The target is a CS domain-containing protein from a ray-finned fish (Actinopterygii), possibly a single domain of the full protein. Its binding site consists mostly of loops and a short stretch of strand, with exposed hydrophobic side chains lying between charged ones.

Target sequence: MNKPKITRPEVSQPAHALWFDRKKYVTINFTVQKPKDVQVDIQPDKMILCCKNDTDDIFYNELYFYDKVQIHDSRERVYDRTINVLLRKVKPDCAWPRLQKDPAKPSWICVDFENWRDWEHDEEEGKEEFDRYMDMIQEMSSGNKGEAPDMGDLSDSD

The starting design is a helical minibinder of 63 residues: SFMIRALRAEAEELIEKIRREFGYSYKRLYNMLTQMQTEEEFRSFLRFLNRLYRKLKRAKANQ

Backbone model:
């Protein structure tokens, strides 16, 4: 069975995309007003979006990803003002330095700073707090000298 | 353009200020800066950097 291919229209424009990542997922929001005729094809290395907005402008985006995604756990959802795409990373502990494979960024891709987090840094802080907690436990059980554990730090990961 | 260069320099300065005051280096922040193209992107980034700075300063004050 051949999968239908999304064909690039003769006249189209790219939808603006705002993105951010987390440990397991990459989120992309394509800005389109009242999307219709939405076609999304997600493959491990790329996605294609083709749709129309409420004034019949045609949008087409082809995006090769920085790294591979798992098709089975990736999906799109269509809302009134956006097409939300959720991509499950194959490598969940790798922060994407960019959305696209090509170091040259297309003008339609921007970071969603309202939702962006430096989650790798937050993870490192949590580790340091955990290490201090383990030191406190060791002092409590052995009466060790020279350490001053702080139990409060373990609750502030961000 | 002249404005983009000024905004880039301002962003670089703020990233360095965060590193100095909090002993914290965000390699992802520098990477984002290299990818920015438009005045709007730089202004959005600067707003984000100022929010990050305030968050870090508040967190340090609460320790």
């Amino acid at each position: 069975m051949n999968k239908p291919k999304i064909t690039r229209p003769e006249v189209s424009q790219p939808a603006h995309a705002l993105w951010f990542d987390r440990k397991k997922y990459v989120t992309i929001n394509f800005t389109v007003q009242k999307p219709k005729d939405v076609q999304v094809d997600i493959q491990p290395d790329k996605m294609i979006l083709c749709c129309k907005n409420d004034t019949d402008d045609i949008f087409y985006n082809e995006l090769y990803f920085y790294d591979k995604v798992q098709i089975h756990d990736s999906r799109e959802r269509v809302y009134d003002r956006t097409i939300n795409v959720l991509l499950r990373k194959v490598k969940p502990d790798c922060a994407w330095p960019r959305l696209q494979k090509d170091p040259a960024k297309p003008s339609w891709i921007c970071v969603d700073f309202e939702n962006w987090r430096d989650w790798e840094h937050d993870e490192e802080e949590g580790k340091e707090e955990f290490d201090r907690y383990m030191d406190m436990i060791q002092e409590m059980s052995s009466g060790n000298k020279g350490e001053a554990p702080d139990m409060g730090d373990l609750s502030d990961s961000d | 353009s002249f404005m983009i260069r000024a905004l880039r320099a301002e962003a670089e300065e703020l990233i360095e200020k965060i590193r100095r005051e909090f002993g914290y280096s965000y390699k992802r922040l520098y990477n984002m800066l290299t990818q920015m193209q438009t005045e709007e992107e730089f202004r959005s980034f600067l707003r984000f950097l100022n929010r990050l700075y305030r968050k870090l300063k508040r967190a340090k004050a609460n320790q």

All structures and outcomes here come from prediction, and none has been measured. Each mutant is compared with the template, meaning the best design up to that point, and every mutation is in the binder.

E41->A, in helix 3, scores far below the starting design. The glutamate forms a salt bridge with target K105 and rests against target C110, whereas the alanine mutant cannot be placed on the target with confidence. Alanine has neither the charge to pair with a lysine nor much reach, and either loss could contribute.

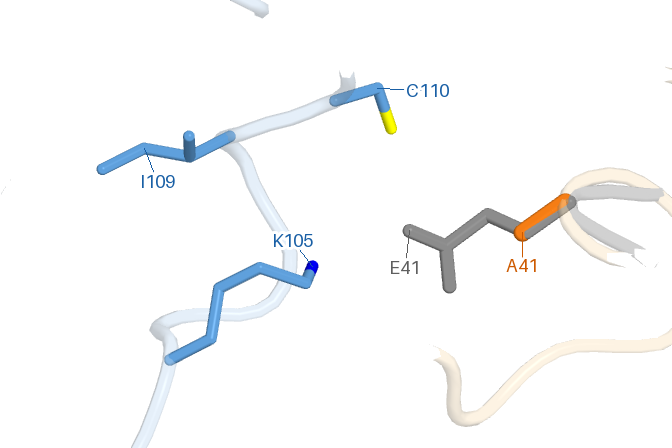
E41->A laid onto the template's pose, with the old side chain in gray, the new one in orange and target K105, I109 and C110 in blue. In every panel, a dashed line is a polar contact in that particular model; only those that persist from model to model count as bonds in the text.

Y24->L, in the loop before helix 2, is predicted to impair binding. The tyrosine hydrogen-bonds to target D118 and H121 and also lies against that histidine. With leucine, no reliable binding mode emerges. Leucine is hydrophobic but has no ring or hydroxyl, which suggests that this polar part of the site asks for more than nonpolar bulk.

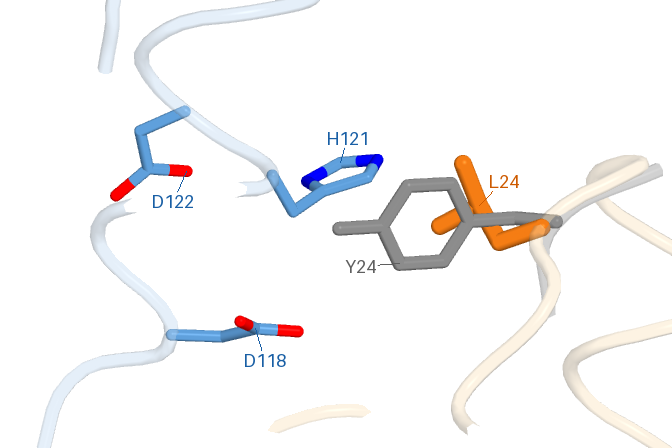
Y24->L overlaid on the template's pose, beside target D118, H121 and D122.

With R28->D, in helix 2, the modelled interface deteriorates sharply. The arginine pairs with target D21 and lies against target A95 and W116, while the aspartate mutant has no dependable pose. A likely reason is that the mutation brings a negative charge toward an acidic patch and also removes the long side chain that covers the tryptophan.

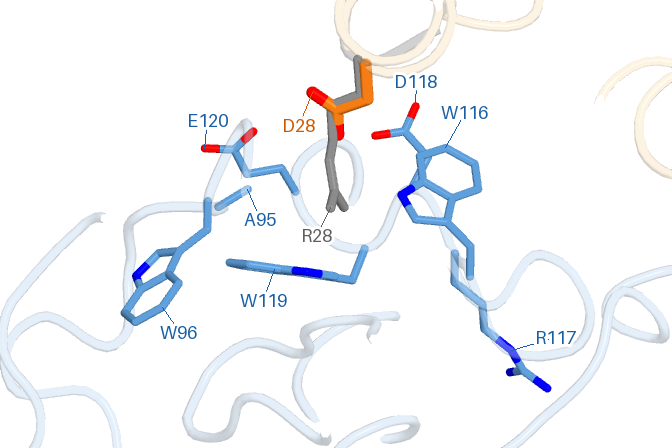
R28->D with target A95, W96 and the stretch from W116 to E120.

R28->W is predicted to be severely damaging. The placement of this mutant is uncertain, so there are no new contacts to interpret. Tryptophan could in principle cover target A95 and W116, but it cannot replace the salt bridge to target D21, and its rigid ring may fit poorly where a flexible chain lay.

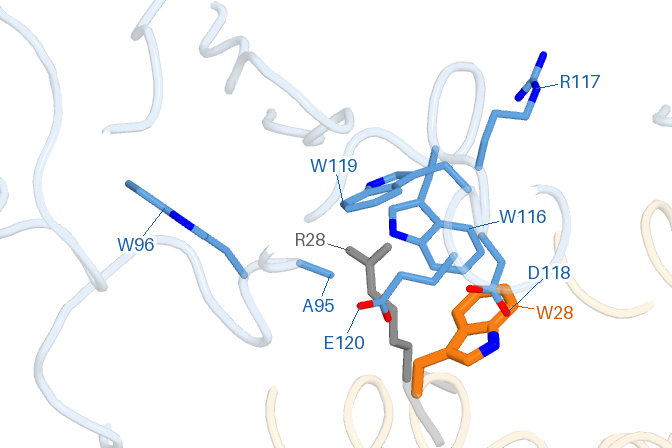
R28->W superimposed on the template's pose, near target A95, W96 and W116 to E120.

N31->D, in helix 2, scores above the starting design. The asparagine has no persistent contact with the target, but the aspartate settles against target P97. One turn along, binder Q35 gains a hydrogen bond to target Q100 and contact with target K105. A negative charge may suit the neighbourhood of target R98, although no salt bridge to it appears. This mutant becomes the template.

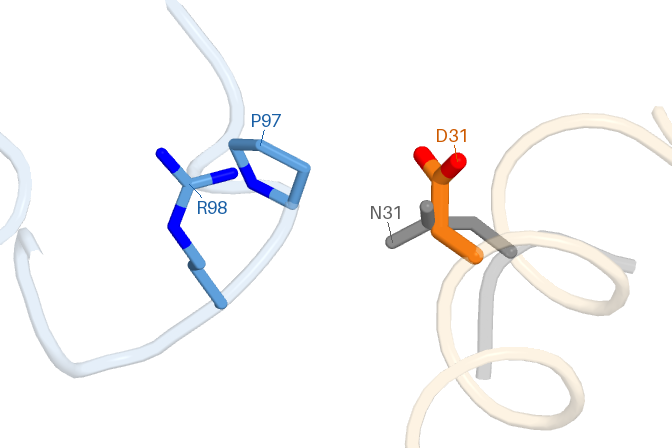
N31->D next to target P97 and R98.

F45->H, in helix 3, is predicted to impair binding greatly. The phenylalanine sits against target F113, and with histidine the binder no longer docks in a well-defined way. Histidine keeps a flat ring but carries polar nitrogens, which are probably costly to bury against a hydrophobic side chain without hydrogen-bond partners.

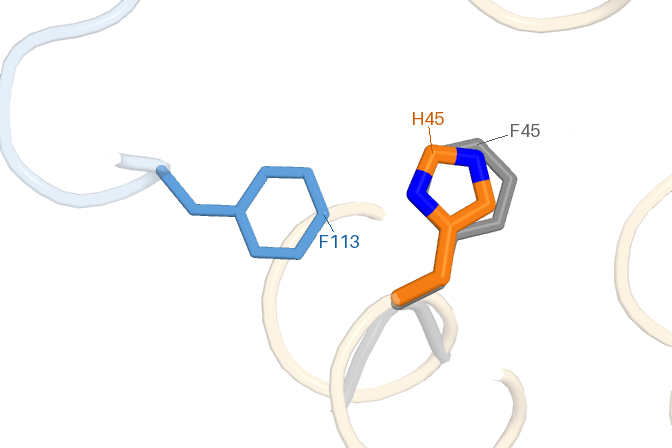
F45->H laid onto the template's pose, facing target F113.

R28->L scores below the template. In this template the arginine forms salt bridges with target D21 and D118 and a hydrogen bond to the backbone of target R117, besides covering A95 and W116. Leucine keeps the nonpolar contacts and adds target P97, but gives up the polar ones. The binder also shifts, and its Q35 trades a backbone hydrogen bond at target P97 for one at P103. The extra packing apparently does not repay the lost charge pairing.

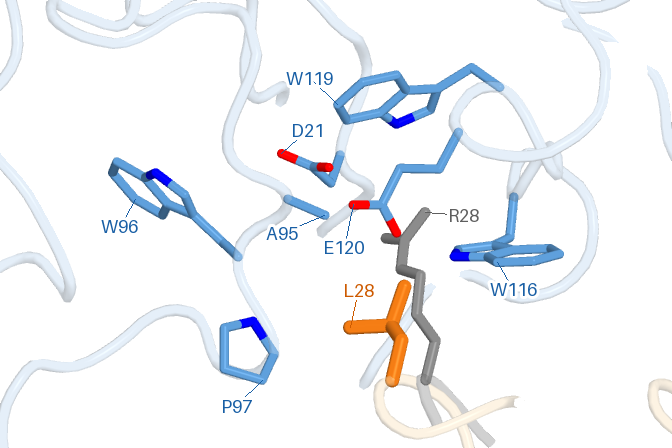
R28->L among target residues including D21, A95, P97 and W116.

R28->M makes the modelled interface deteriorate badly. Like leucine, methionine touches target A95, P97 and W116 while losing the arginine's links to D21, D118 and R117. Gains elsewhere, including a salt bridge from binder K55 to target E125, do not compensate. A long, flexible chain thus seems insufficient without the charged tip. The contacts do not explain why methionine fares worse than leucine.

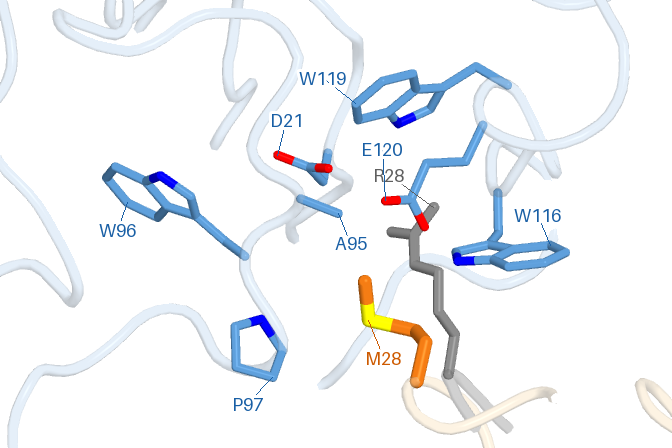
R28->M with target D21, A95, P97, W116 and their neighbours.

M32->L, in helix 2, is predicted to improve binding. Both side chains nestle against target V111, F113 and W116, so the visible changes lie elsewhere. Binder M36 now meets target F113, binder Q37 hydrogen-bonds to the backbone of target K105, and binder R28 lies against target D118. Binder K55 also no longer sits close to the like charge of target R117. The branched, less flexible leucine may seat the helix better on the same hydrophobic patch. The template now carries both N31->D and M32->L.

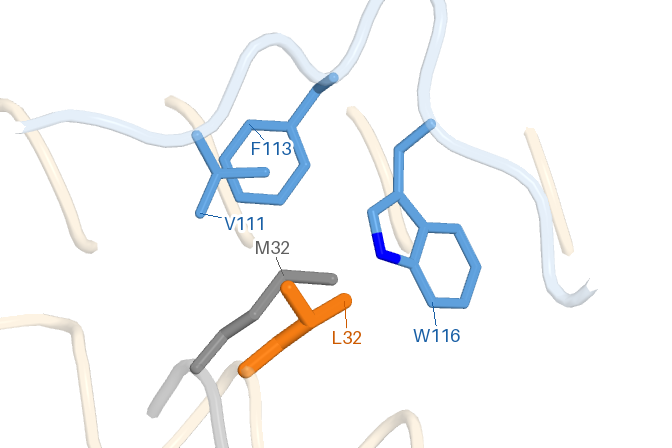
M32->L against target V111, F113 and W116.

Q35->D, in helix 2, scores far below this template. The glutamine lies along target R98 and K105. Aspartate stays in touch with K105 and hydrogen-bonds to target Q100, but loses R98, and binder Q37 loses a hydrogen bond to K105. An acid might look attractive between basic residues, yet no salt bridge forms, and the shorter side chain may simply fail to span the gap.

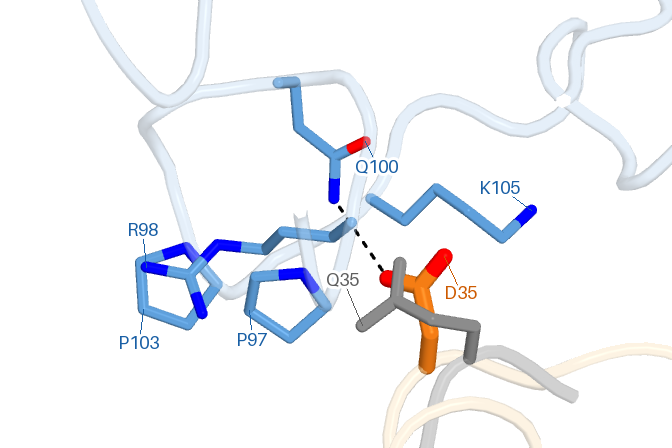
Q35->D surrounded by target P97, R98, Q100, P103 and K105.

F45->M is predicted to be tolerated, with about the same result as the template. Methionine takes over the phenylalanine's contact with target F113. Binder R51 gains a hydrogen bond to that residue's backbone, while binder D31, Q35 and Q37 give up some contact with the target. Taken with the histidine mutant, this suggests that hydrophobicity matters more here than a ring. The template keeps F45.

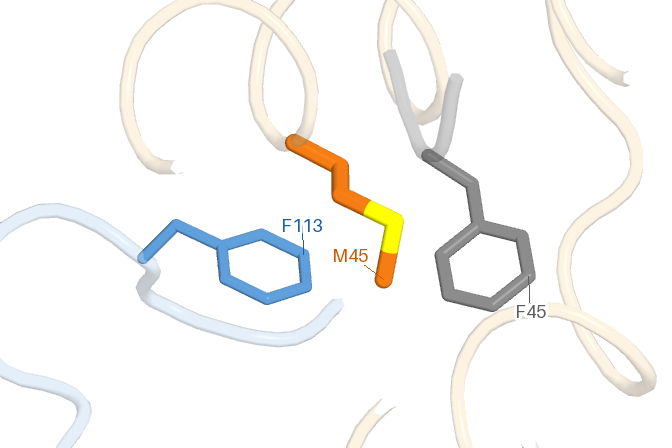
F45->M beside target F113.

D31->E is predicted to be damaging. Aspartate rests on target P97, whereas glutamate only grazes it. Binder R28 also loses its salt bridge to target D118, binder Y24 its packing against the same residue, and binder Q35 its contact with target R98. Since the charge is unchanged, the extra length is the probable cause.

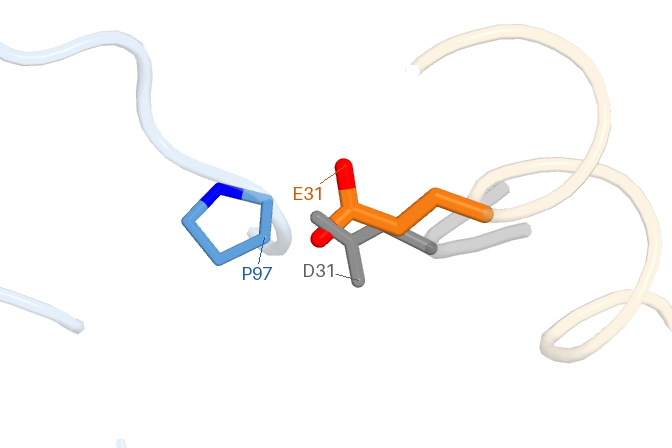
D31->E alongside target P97.

With Y26->V, in the loop before helix 2, the modelled interface improves. The tyrosine touches target D118 in the starting design, but has no lasting target contact in the current template, and neither does valine. Elsewhere, binder R28 and R51 gain hydrogen bonds to the backbones of target R117 and F113, respectively. The effect is presumably indirect, perhaps through the shape of the loop, as no contact at this position explains it. Y26->V joins the template.

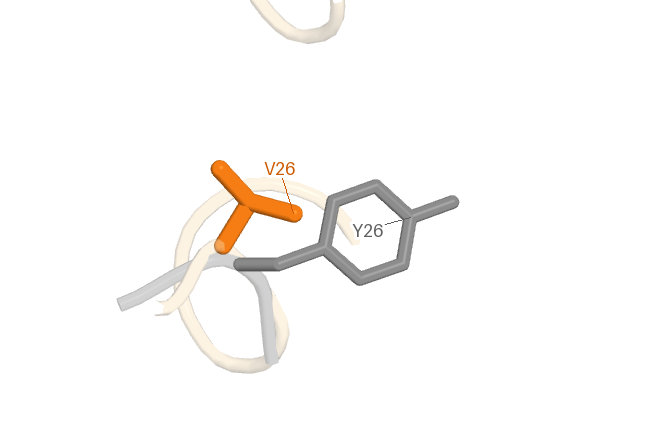
Y26->V, with no target residue near enough to be drawn.

F48->A, in helix 3, is predicted to impair binding severely. The phenylalanine spans target F113 and W116, but alanine reaches only F113. Binder L32 also loses target V111, and binder R28 and D31 lose target A95 and P97, respectively. Removing the ring probably leaves a hollow in the hydrophobic centre, which new contacts such as a salt bridge from binder R47 to target E114 do not offset.

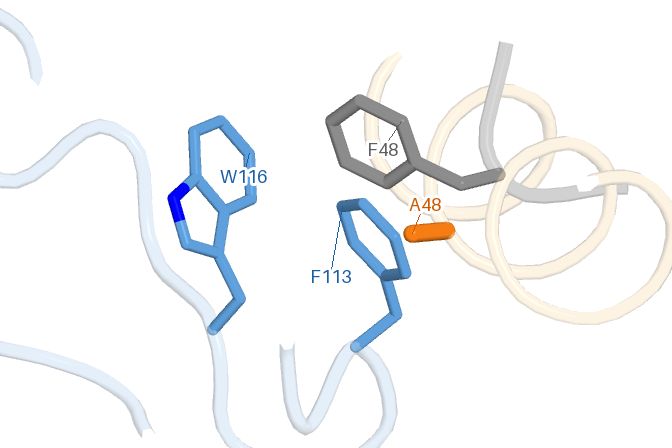
F48->A opposite target F113 and W116.

R28->Q scores far below the template. Glutamine still lies against target W116 and hydrogen-bonds to target D118 and E120. Gone are the arginine's salt bridges to D21 and D118, its contact with A95 and its bond to the R117 backbone. Neutral hydrogen bonds seem a poor substitute for a positive charge, which every replacement tried at this position lacks.

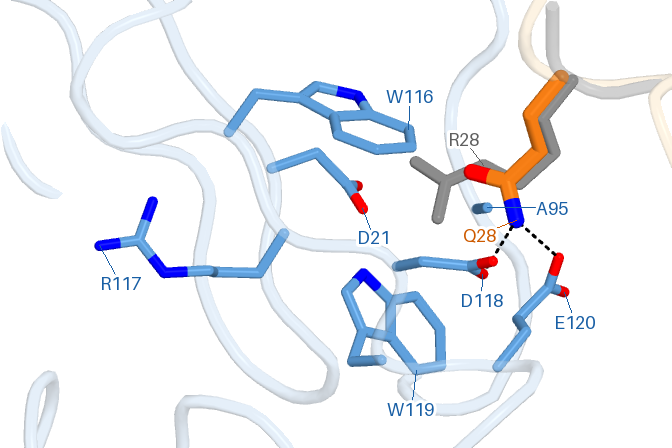
R28->Q near target D21, A95 and W116 to E120.

F45->L scores about level with the template. Leucine meets target F113 as phenylalanine does, and the other contacts are unchanged. This supports the inference that a sizeable nonpolar side chain is enough here, whether aromatic or aliphatic. The mutation is not carried forward.

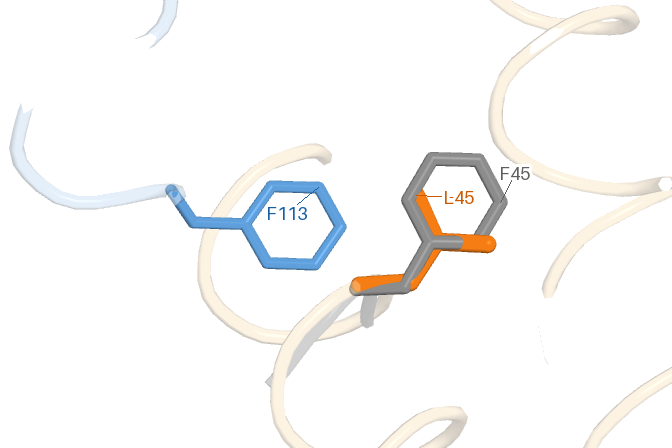
F45->L next to target F113.

With Q37->S, in the loop between helices 2 and 3, the modelled interface deteriorates steeply. The glutamine lies against target K105 and hydrogen-bonds to it, including to its backbone, whereas serine keeps no regular contact with the target. Binder Q35 also loses target R98, and binder R28 its bond to the backbone of target R117. Serine can form hydrogen bonds, but is probably too short to make these.

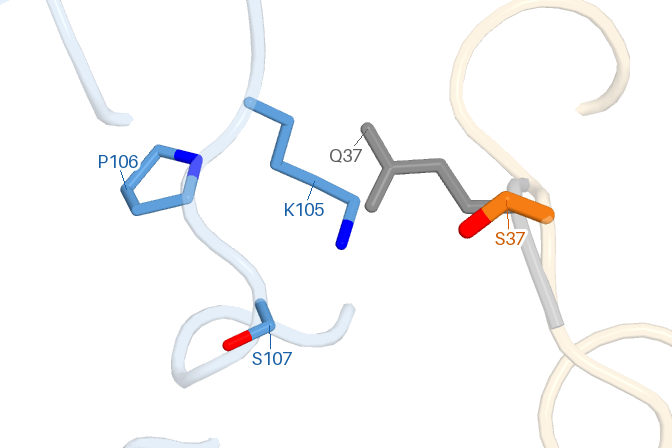
Q37->S with target K105, P106 and S107.

The best design of the series combines Y26->V, N31->D and M32->L. It scores far above the starting design, and its interface is predicted with confidence.

Final sequence: SFMIRALRAEAEELIEKIRREFGYSVKRLYDLLTQMQTEEEFRSFLRFLNRLYRKLKRAKANQ

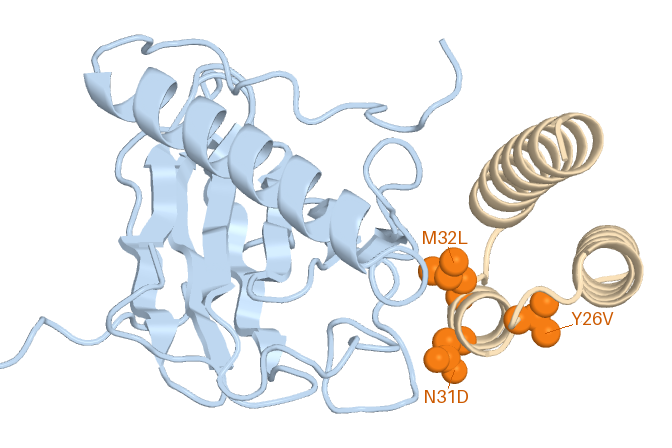
The whole final complex, with the target in pale blue, the binder in pale orange and the side chains that differ from the start as orange spheres.

The predictions favor a binder that covers target V111, F113 and W116 with substantial hydrophobic side chains. On the binder, this means leucine in preference to methionine at position 32, and the bulk of phenylalanine at 48. Position 45 accepts phenylalanine, methionine or leucine about equally, but not the more polar histidine.

Around that centre, they favor polar side chains of matching charge and reach. Binder R28 suits the acidic target residues D21 and D118 while also covering W116, and binder Y24 engages target D118 and H121. On the basic side, binder Q35, Q37 and E41 gather around target K105. Smaller residues are preferred at binder position 31, where aspartate does better beside target P97 than glutamate or the similarly sized asparagine, and at 26, where valine does better than tyrosine without steadily touching the target.

The changes to avoid, by these predictions, are removing the positive charge at binder position 28, replacing the tyrosine at 24 with a purely aliphatic residue, making 45 polar, lengthening 31, and shortening the side chains at 35, 37, 41 or 48.